# Editing a nanobody against a dihydroneopterin aldolase family protein

The target was a dihydroneopterin aldolase family protein from Methanogenium.

Target sequence: MTRDDVQAAFEAGIKLGALYHQWVGTPISPDTAKSVETAIANAVALQPCVDSVSVTINTNMMEINSFGYSELAGKMLEVEIQTTVEDITCTASLKFDGEYPLMEIIDIDDRTGHPGN

Starting nanobody, numbered sequentially: QVQLQESGGGLEQAGDSLRLSCAASGLDSVNDKIGWFRQAPGKEREFVAYIIIANGRTYYTNSVKGRFTISRDNAKNTVYLQMNSLKPEDTAVYYCARRDSIGRPYDLEAYDYWGQGTQVTVSS

Predicted complex (target, then binder):
């Protein structure tokens, strides 16, 4: 692992952690879920080092109250993010594993070593 | 709908410079990236460079690093490839292409919209 590998992974982790705590608790319904997915993605994409972000909210996990809405829970979030520092790219995810909304590194890649096609 | 149109190709001498343009309309994703690929006769299409539209970050294949610069003008919805210090091996049809997916920049299958291409010929 190089210094840039560590920094790319750190940036991915802090972005996932931040979005989790910024958005969990938000009033949400099946009808508004798409708007919230877009808002999270747009907010994360503004931040340094972020190359790509994909957000999905699992509406099947919502517990709808008598007023017709829920609160966004971490178990509902499925996020994939790609961060780059220098020529090192980290792909990381937030996904419920059945017990915990787990954040993990999926891949770290060196873009300067592009395979010669 | 995304539409891409390249322009600016031509015949140049080795050591010269040339600027290609990619007019890109219909971009609607925060993940939009515009890349340049090239295909020489008898060879496979190869990745040259890309730019992330939202933040301007760039990536280059090693053979063009330091010689080529990719840039954007969001007001004109146009991406440019400035090619300096041209070499005969830069001779190819140059394509701009769009992707909005996560993955490696050189993965051809990730690009879902392509321009028609513009010919660049570099004579020695």
């Amino acid at each position: 692992m190089t210094r840039d590998d560590v920094q790319a992974a750190f940036e991915a982790g802090i972005k996932l952690g931040a979005l989790y705590h910024q958005w969990v608790g938000t009033p949400i319904s099946p009808d508004t879920a798409k708007s919230v997915e877009t808002a999270i993605a747009n907010a994360v994409a503004l931040q340094p080092c972020v190359d790509s972000v994909s957000v999905t909210i699992n509406t099947n996990m919502m517990e709808i109250n008598s007023f017709g809405y829920s609160e966004l829970a971490g178990k509902m979030l499925e996020v994939e993010i790609q961060t780059t520092v220098e020529d090192i790219t980290c792909t990381a995810s937030l996904k419920f594993d059945g017990e915990y909304p787990l954040m993990e590194i999926i891949d770290i890649d060196d873009r300067t070593g592009h395979p010669g096609n | 709908q995304v539409q891409l149109q390249e322009s600016g190709g031509g015949l140049e001498q080795a050591g010269d410079s040339l600027r290609l343009s990619c007019a890109a309309s219909g971009l609607d994703s925060v993940n939009d990236k515009i890349g340049w690929f090239r295909q020489a006769p008898g060879k496979e299409r190869e990745f040259v460079a890309y730019i992330i539209i939202a933040n301007g970050r760039t990536y280059y294949t090693n053979s063009v690093k330091g010689r080529f610069t990719i840039s954007r003008d969001n007001a004109k919805n146009t991406v440019y490839l400035q090619m300096n210090s041209l070499k005969p091996e830069d001779t190819a049809v140059y394509y701009c292409a769009r992707r909005d997916s996560i993955g490696r920049p050189y993965d051809l299958e990730a690009y879902d919209y392509w321009g028609q291409g513009t010919q660049v010929t570099v004579s020695s």

All structures and binding changes here are computed predictions, not experimental observations.

## Round 1: Asn31 to Ile

The binder's Asn31, in CDR1, rested against target Ser52 and hydrogen-bonded to the backbone of Val53. Ile was expected to reduce affinity. No reliable pose emerged, perhaps because a hydrocarbon side chain cannot supply that bond.

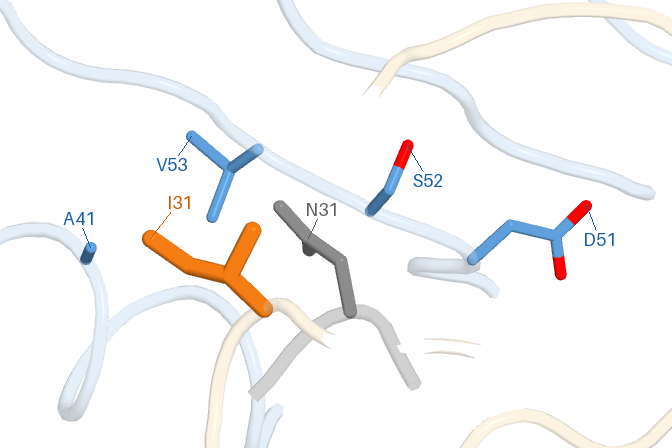
Asn31 (gray) to Ile (orange), with target Ala41, Asp51, Ser52 and Val53 in blue. Each close-up shows one of several predicted models, with close polar atoms joined by dashes; the description keeps to bonds found in a majority of the models.

## Round 2: Asn31 to Ala

Ala went into the same spot beside target Ser52 and Val53. Expected affinity fell, and the pose was again uncertain. Since a small replacement also failed, the missing amide seemed a likelier cause than crowding.

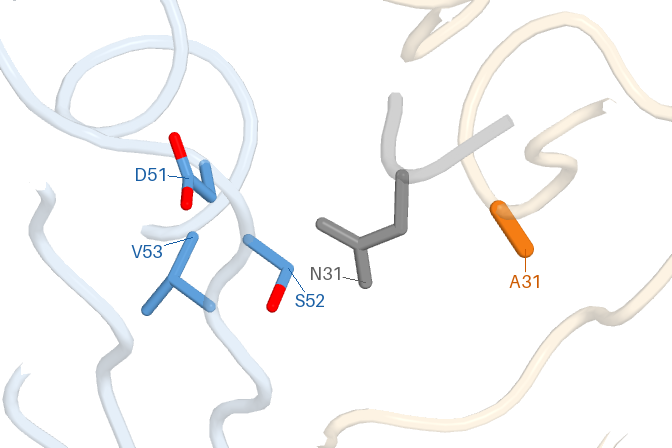
Asn31 to Ala, near target Asp51, Ser52 and Val53.

## Round 3: Val30 to Tyr

Val30, also in CDR1, leaned on Ala45 in a target helix. Tyr was expected to reduce affinity. The binder could not be placed with confidence, and the ring may have been too large for the space.

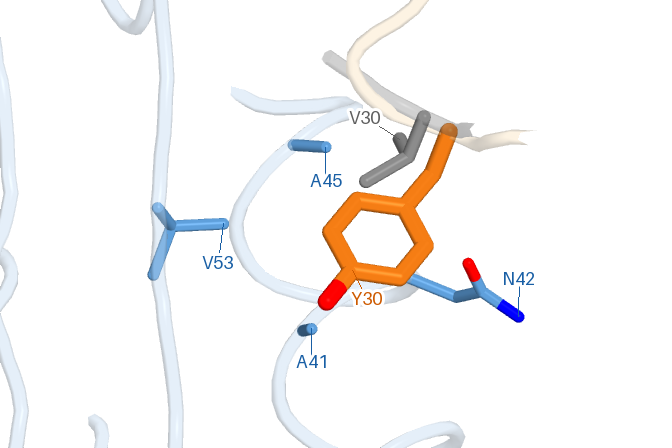
Val30 to Tyr, with target Ala41, Asn42, Ala45 and Val53.

## Round 4: Ile102 to Phe

In CDR3, Ile102 lay on the target's strands at Ser52, Glu80 and Gln82. Phe was expected to enhance affinity greatly, and this design became the incumbent.

The ring kept those contacts and also reached target Val53, Ser54 and Ile81, probably because a broad, flat side chain covers the strands better than a branched one. In CDR2, binder Ala54 settled against target Ala45, while binder Asn55 gained hydrogen bonds to the backbones of Ala45 and Gln47.

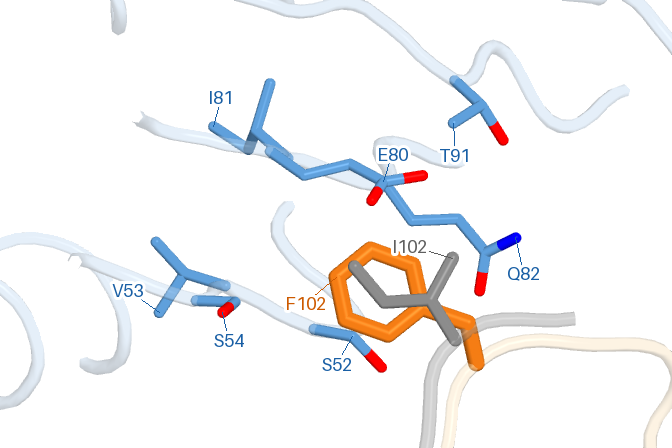
Ile102 to Phe, with target Ser52 to Ser54 and Glu80 to Gln82.

## Round 5: Ser101 to Gly

Ser101, in CDR3, only grazed target Ser52. Gly left expected affinity about the same, so the incumbent stayed. The faint contact persisted, suggesting that the hydroxyl contributed little, although binder Asn55 lost its bond to target Gln47.

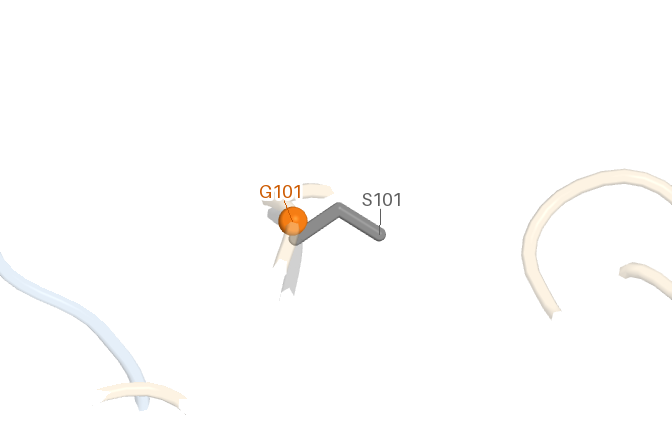
Ser101 to Gly, with no target residue close enough to show.

## Round 6: Lys33 to Trp

CDR1's Lys33 lay against target Asp51, hydrogen-bonding to its backbone and to Ser52. A large reduction in affinity was expected with Trp. No dependable pose was found. A bulky, neutral ring probably suits this acidic, polar spot much less than a flexible amine does.

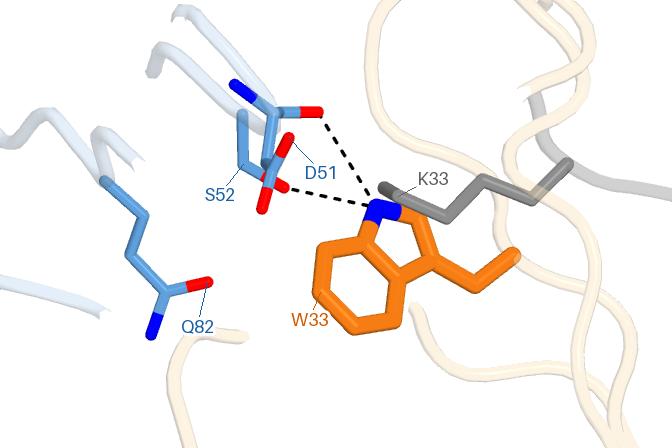
Lys33 to Trp, beside target Asp51, Ser52 and Gln82.

## Round 7: Tyr106 to Met

Tyr106, in CDR3, touched target His114. With Met, no appreciable change in affinity was expected, and the edit was dropped. Met rested on target Arg111 instead, apparently an even trade.

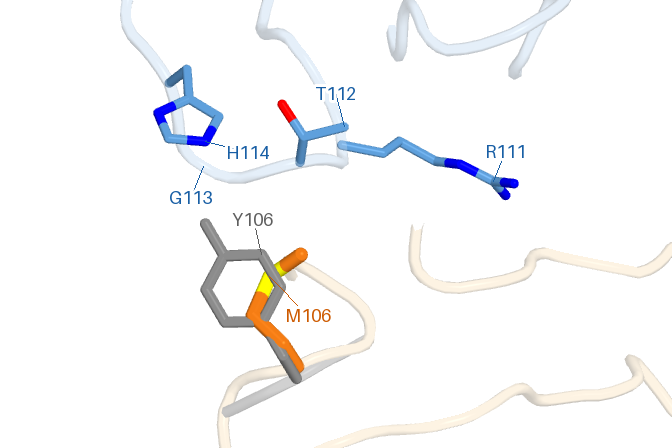
Tyr106 to Met, with target Arg111 through His114.

## Round 8: Gly103 to Lys

The backbone of CDR3's Gly103 hydrogen-bonded to target Gln82 and Arg111. Expected affinity held roughly level with Lys, leaving the incumbent in place.

Lys made no lasting contact, and binder Arg57 lost its bond to target Thr84. Gains around target Asp51 may have compensated: salt bridges from binder Lys33 and Arg99, and a hydrogen bond from Tyr50.

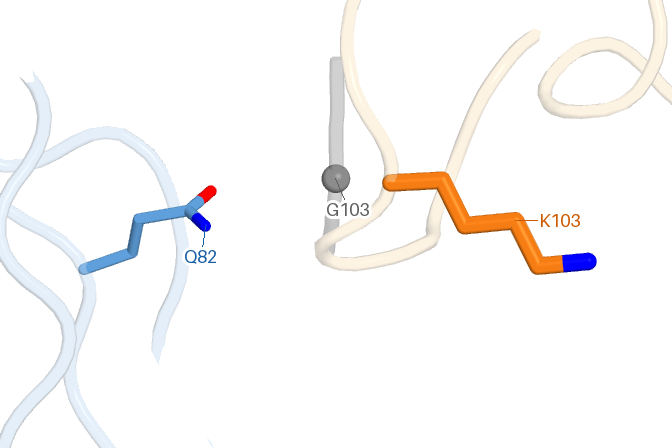
Gly103 to Lys, beside target Gln82.

## Round 9: Phe102 to Lys

The incumbent's Phe102 spanned the target's strands from Ser52 to Ser54 and Glu80 to Gln82. Lys was expected to reduce affinity.

It formed a salt bridge with target Glu80 and still touched Gln82, but gave up the remaining packing, and binder Gly103 lost its bond to Gln82. Broad coverage seemed to matter more here than pairing charges.

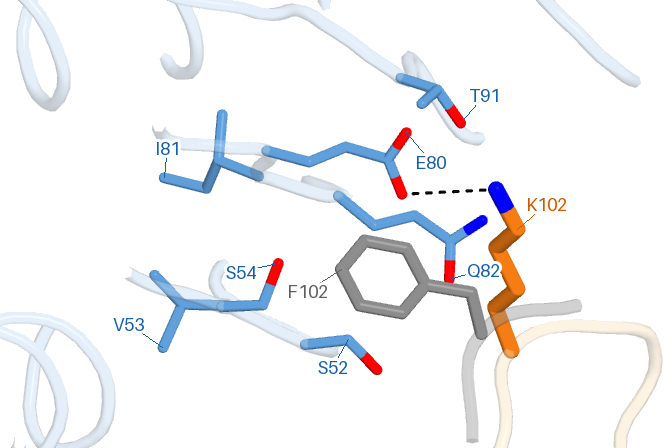
Phe102 to Lys, with target Ser52 to Ser54 and Glu80 to Gln82.

## Round 10: Pro105 to Thr

CDR3's Pro105 sat against target Arg111. Thr made little difference to expected affinity and was not kept. It merely brushed Arg111, but binder Tyr106 picked up that contact, possibly offsetting the loss.

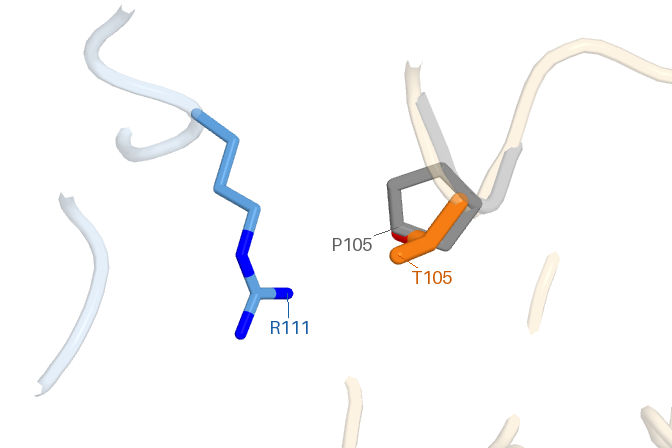
Pro105 to Thr, beside target Arg111.

## Round 11: Arg57 to Asn

In CDR2, Arg57 touched target Cys49, formed a salt bridge with Asp51 and hydrogen-bonded to the backbone of Thr84. Asn was expected to enhance affinity, and it joined Phe102 in the new incumbent.

Asn only skimmed target Cys49 and Val50, so the contacts did not explain the gain. One possibility is that confining a long, charged side chain had cost more than its bonds returned.

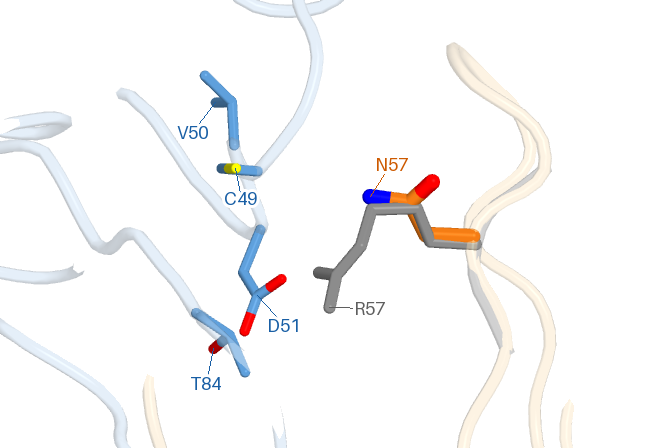
Arg57 to Asn, with target Cys49, Val50, Asp51 and Thr84.

## Round 12: Asn31 to Asp

Binder Asn31 still touched target Ser52 and bonded to the backbone of Val53. Asp was expected to reduce affinity sharply, and no trustworthy pose emerged.

Despite its similar shape, Asp has no side-chain hydrogen bond donor, a lack shared with Ile and Ala. Its negative charge near target Asp51 may have added a further penalty.

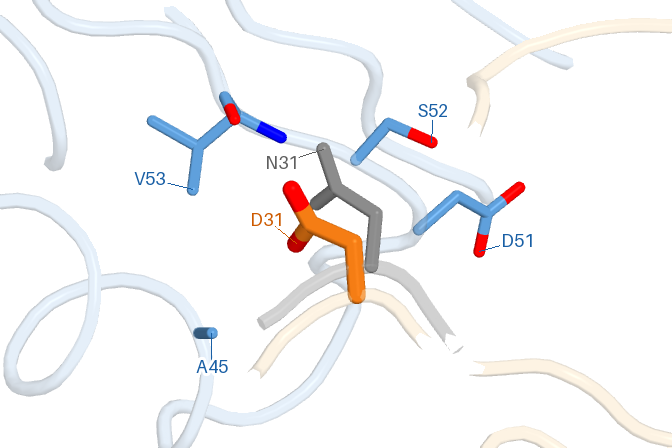
Asn31 to Asp, overlaid on the earlier design's pose, with target Ala45, Asp51, Ser52 and Val53.

## Round 13: Asp32 to Pro

Asp32, in CDR1, had no persistent contact with the target. With Pro, expected affinity dropped steeply.

Pro made no steady contact either, but binder Val30 came away from target Ala45 and Val53. Binder Tyr59 gained contacts with target Asp51 and Thr84, evidently too little to compensate. Proline's constrained backbone may have distorted the loop between Asn31 and Lys33.

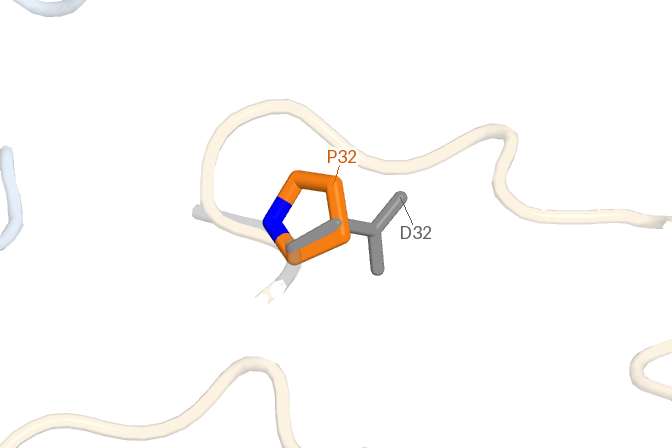
Asp32 to Pro, with no target residue close enough to show.

## Round 14: Tyr106 to Asp

Binder Tyr106 lay against target His114 in the incumbent. Asp was expected to leave affinity largely unchanged and was set aside. It found no steady partner, which suggested that the His114 contact was worth little.

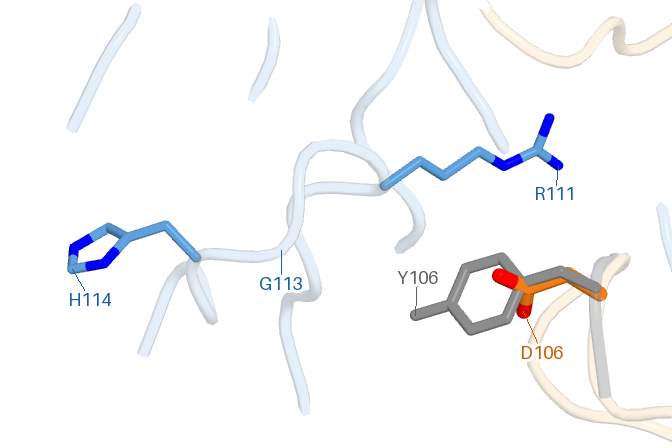
Tyr106 to Asp, with target Arg111, Gly113 and His114.

## Round 15: Tyr106 to Phe

This edit removed just the hydroxyl from the binder ring touching target His114. Phe was expected to enhance affinity, and the design took over as incumbent.

The pose shifted, with Phe106 lying against target Asp87 and Arg111. Binder Lys33 gained a salt bridge to target Asp51, Tyr50 a hydrogen bond to it, and Asn57 a hydrogen bond to the Cys49 backbone. Binder Val30 left target Val53, and Tyr59 left Arg111. Since Met and Asp had brought no gain, the benefit may have come from a nonpolar ring permitting this new seating.

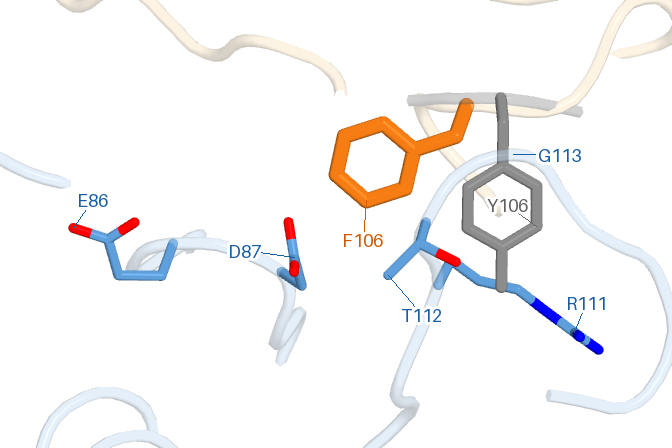
Tyr106 to Phe, with the old binder overlaid on the new pose, near target Glu86, Asp87, Arg111 and Thr112.

## Round 16: Gly103 to His

Binder Gly103 now bonded through its backbone to target Gln82. His was expected to reduce affinity substantially.

It held no steady contact, while the backbone of binder Phe102 took up a bond to Gln82. The contacts did not account for so large a loss. Lys had been tolerated in an earlier incumbent, so the rigid ring or the changed pose may have been responsible.

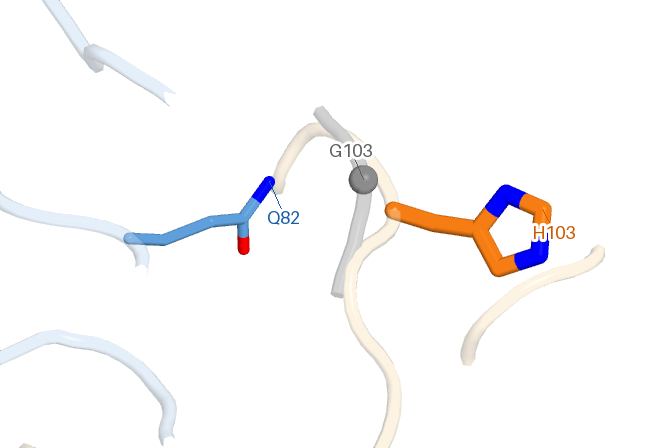
Gly103 to His, beside target Gln82.

## Round 17: Tyr59 to Val

CDR2's Tyr59 rested on target Thr84 and hydrogen-bonded to its backbone. Expected affinity hardly moved with Val, and the incumbent stood.

Val scarcely reached Thr84. Binder Asn57 lost its bond to target Cys49, and Arg99 its salt bridge to Asp51, while Phe106 gained contact with target His114. These changes did not readily explain the even result.

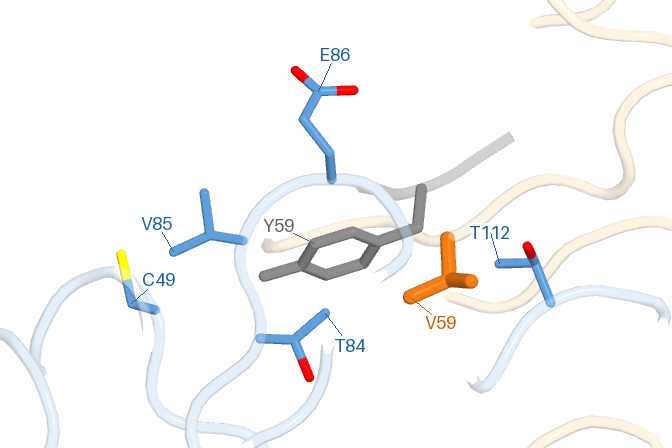
Tyr59 to Val, with target Cys49, Thr84, Val85, Glu86 and Thr112.

## The final design

The best design carried Ile102 to Phe, Arg57 to Asn and Tyr106 to Phe. It had a confidently predicted interface, and together the edits were expected to enhance affinity greatly over the start.

Final nanobody: QVQLQESGGGLEQAGDSLRLSCAASGLDSVNDKIGWFRQAPGKEREFVAYIIIANGNTYYTNSVKGRFTISRDNAKNTVYLQMNSLKPEDTAVYYCARRDSFGRPFDLEAYDYWGQGTQVTVSS

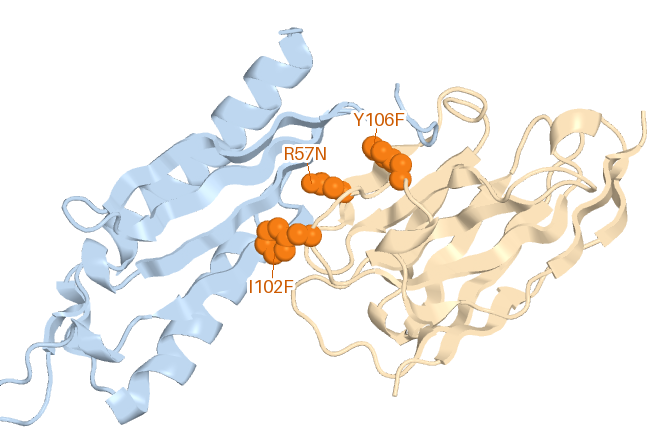
The final complex, with the target pale blue, the binder pale orange and the changed side chains as orange spheres.

## What this target wants

Above all, the predictions favor a broad aromatic side chain at binder position 102, covering the target's strands around Ser52 and Gln82. Phe outdid both Ile and Lys there. They also favor Phe at 106, against target Asp87 and Arg111, and the short, neutral Asn over Arg at 57, beside target Cys49.

In CDR1, they favor compact Val30 against the target helix, the Asn31 amide at the target's Val53 backbone, and Lys33 at target Asp51. Binder Tyr50 and Arg99 also engaged Asp51 in the final model, and Asn55 bonded to the target backbone at Ala45, Gln47 and Val50, though these binder residues were never varied.

Binder positions 59, 101 and 105 tolerated the replacements tried, without benefit. The predictions argue against large rings at 30 and 33, losing the amide at 31, Pro at 32, His at 103, and trading the packing at 102 for a salt bridge.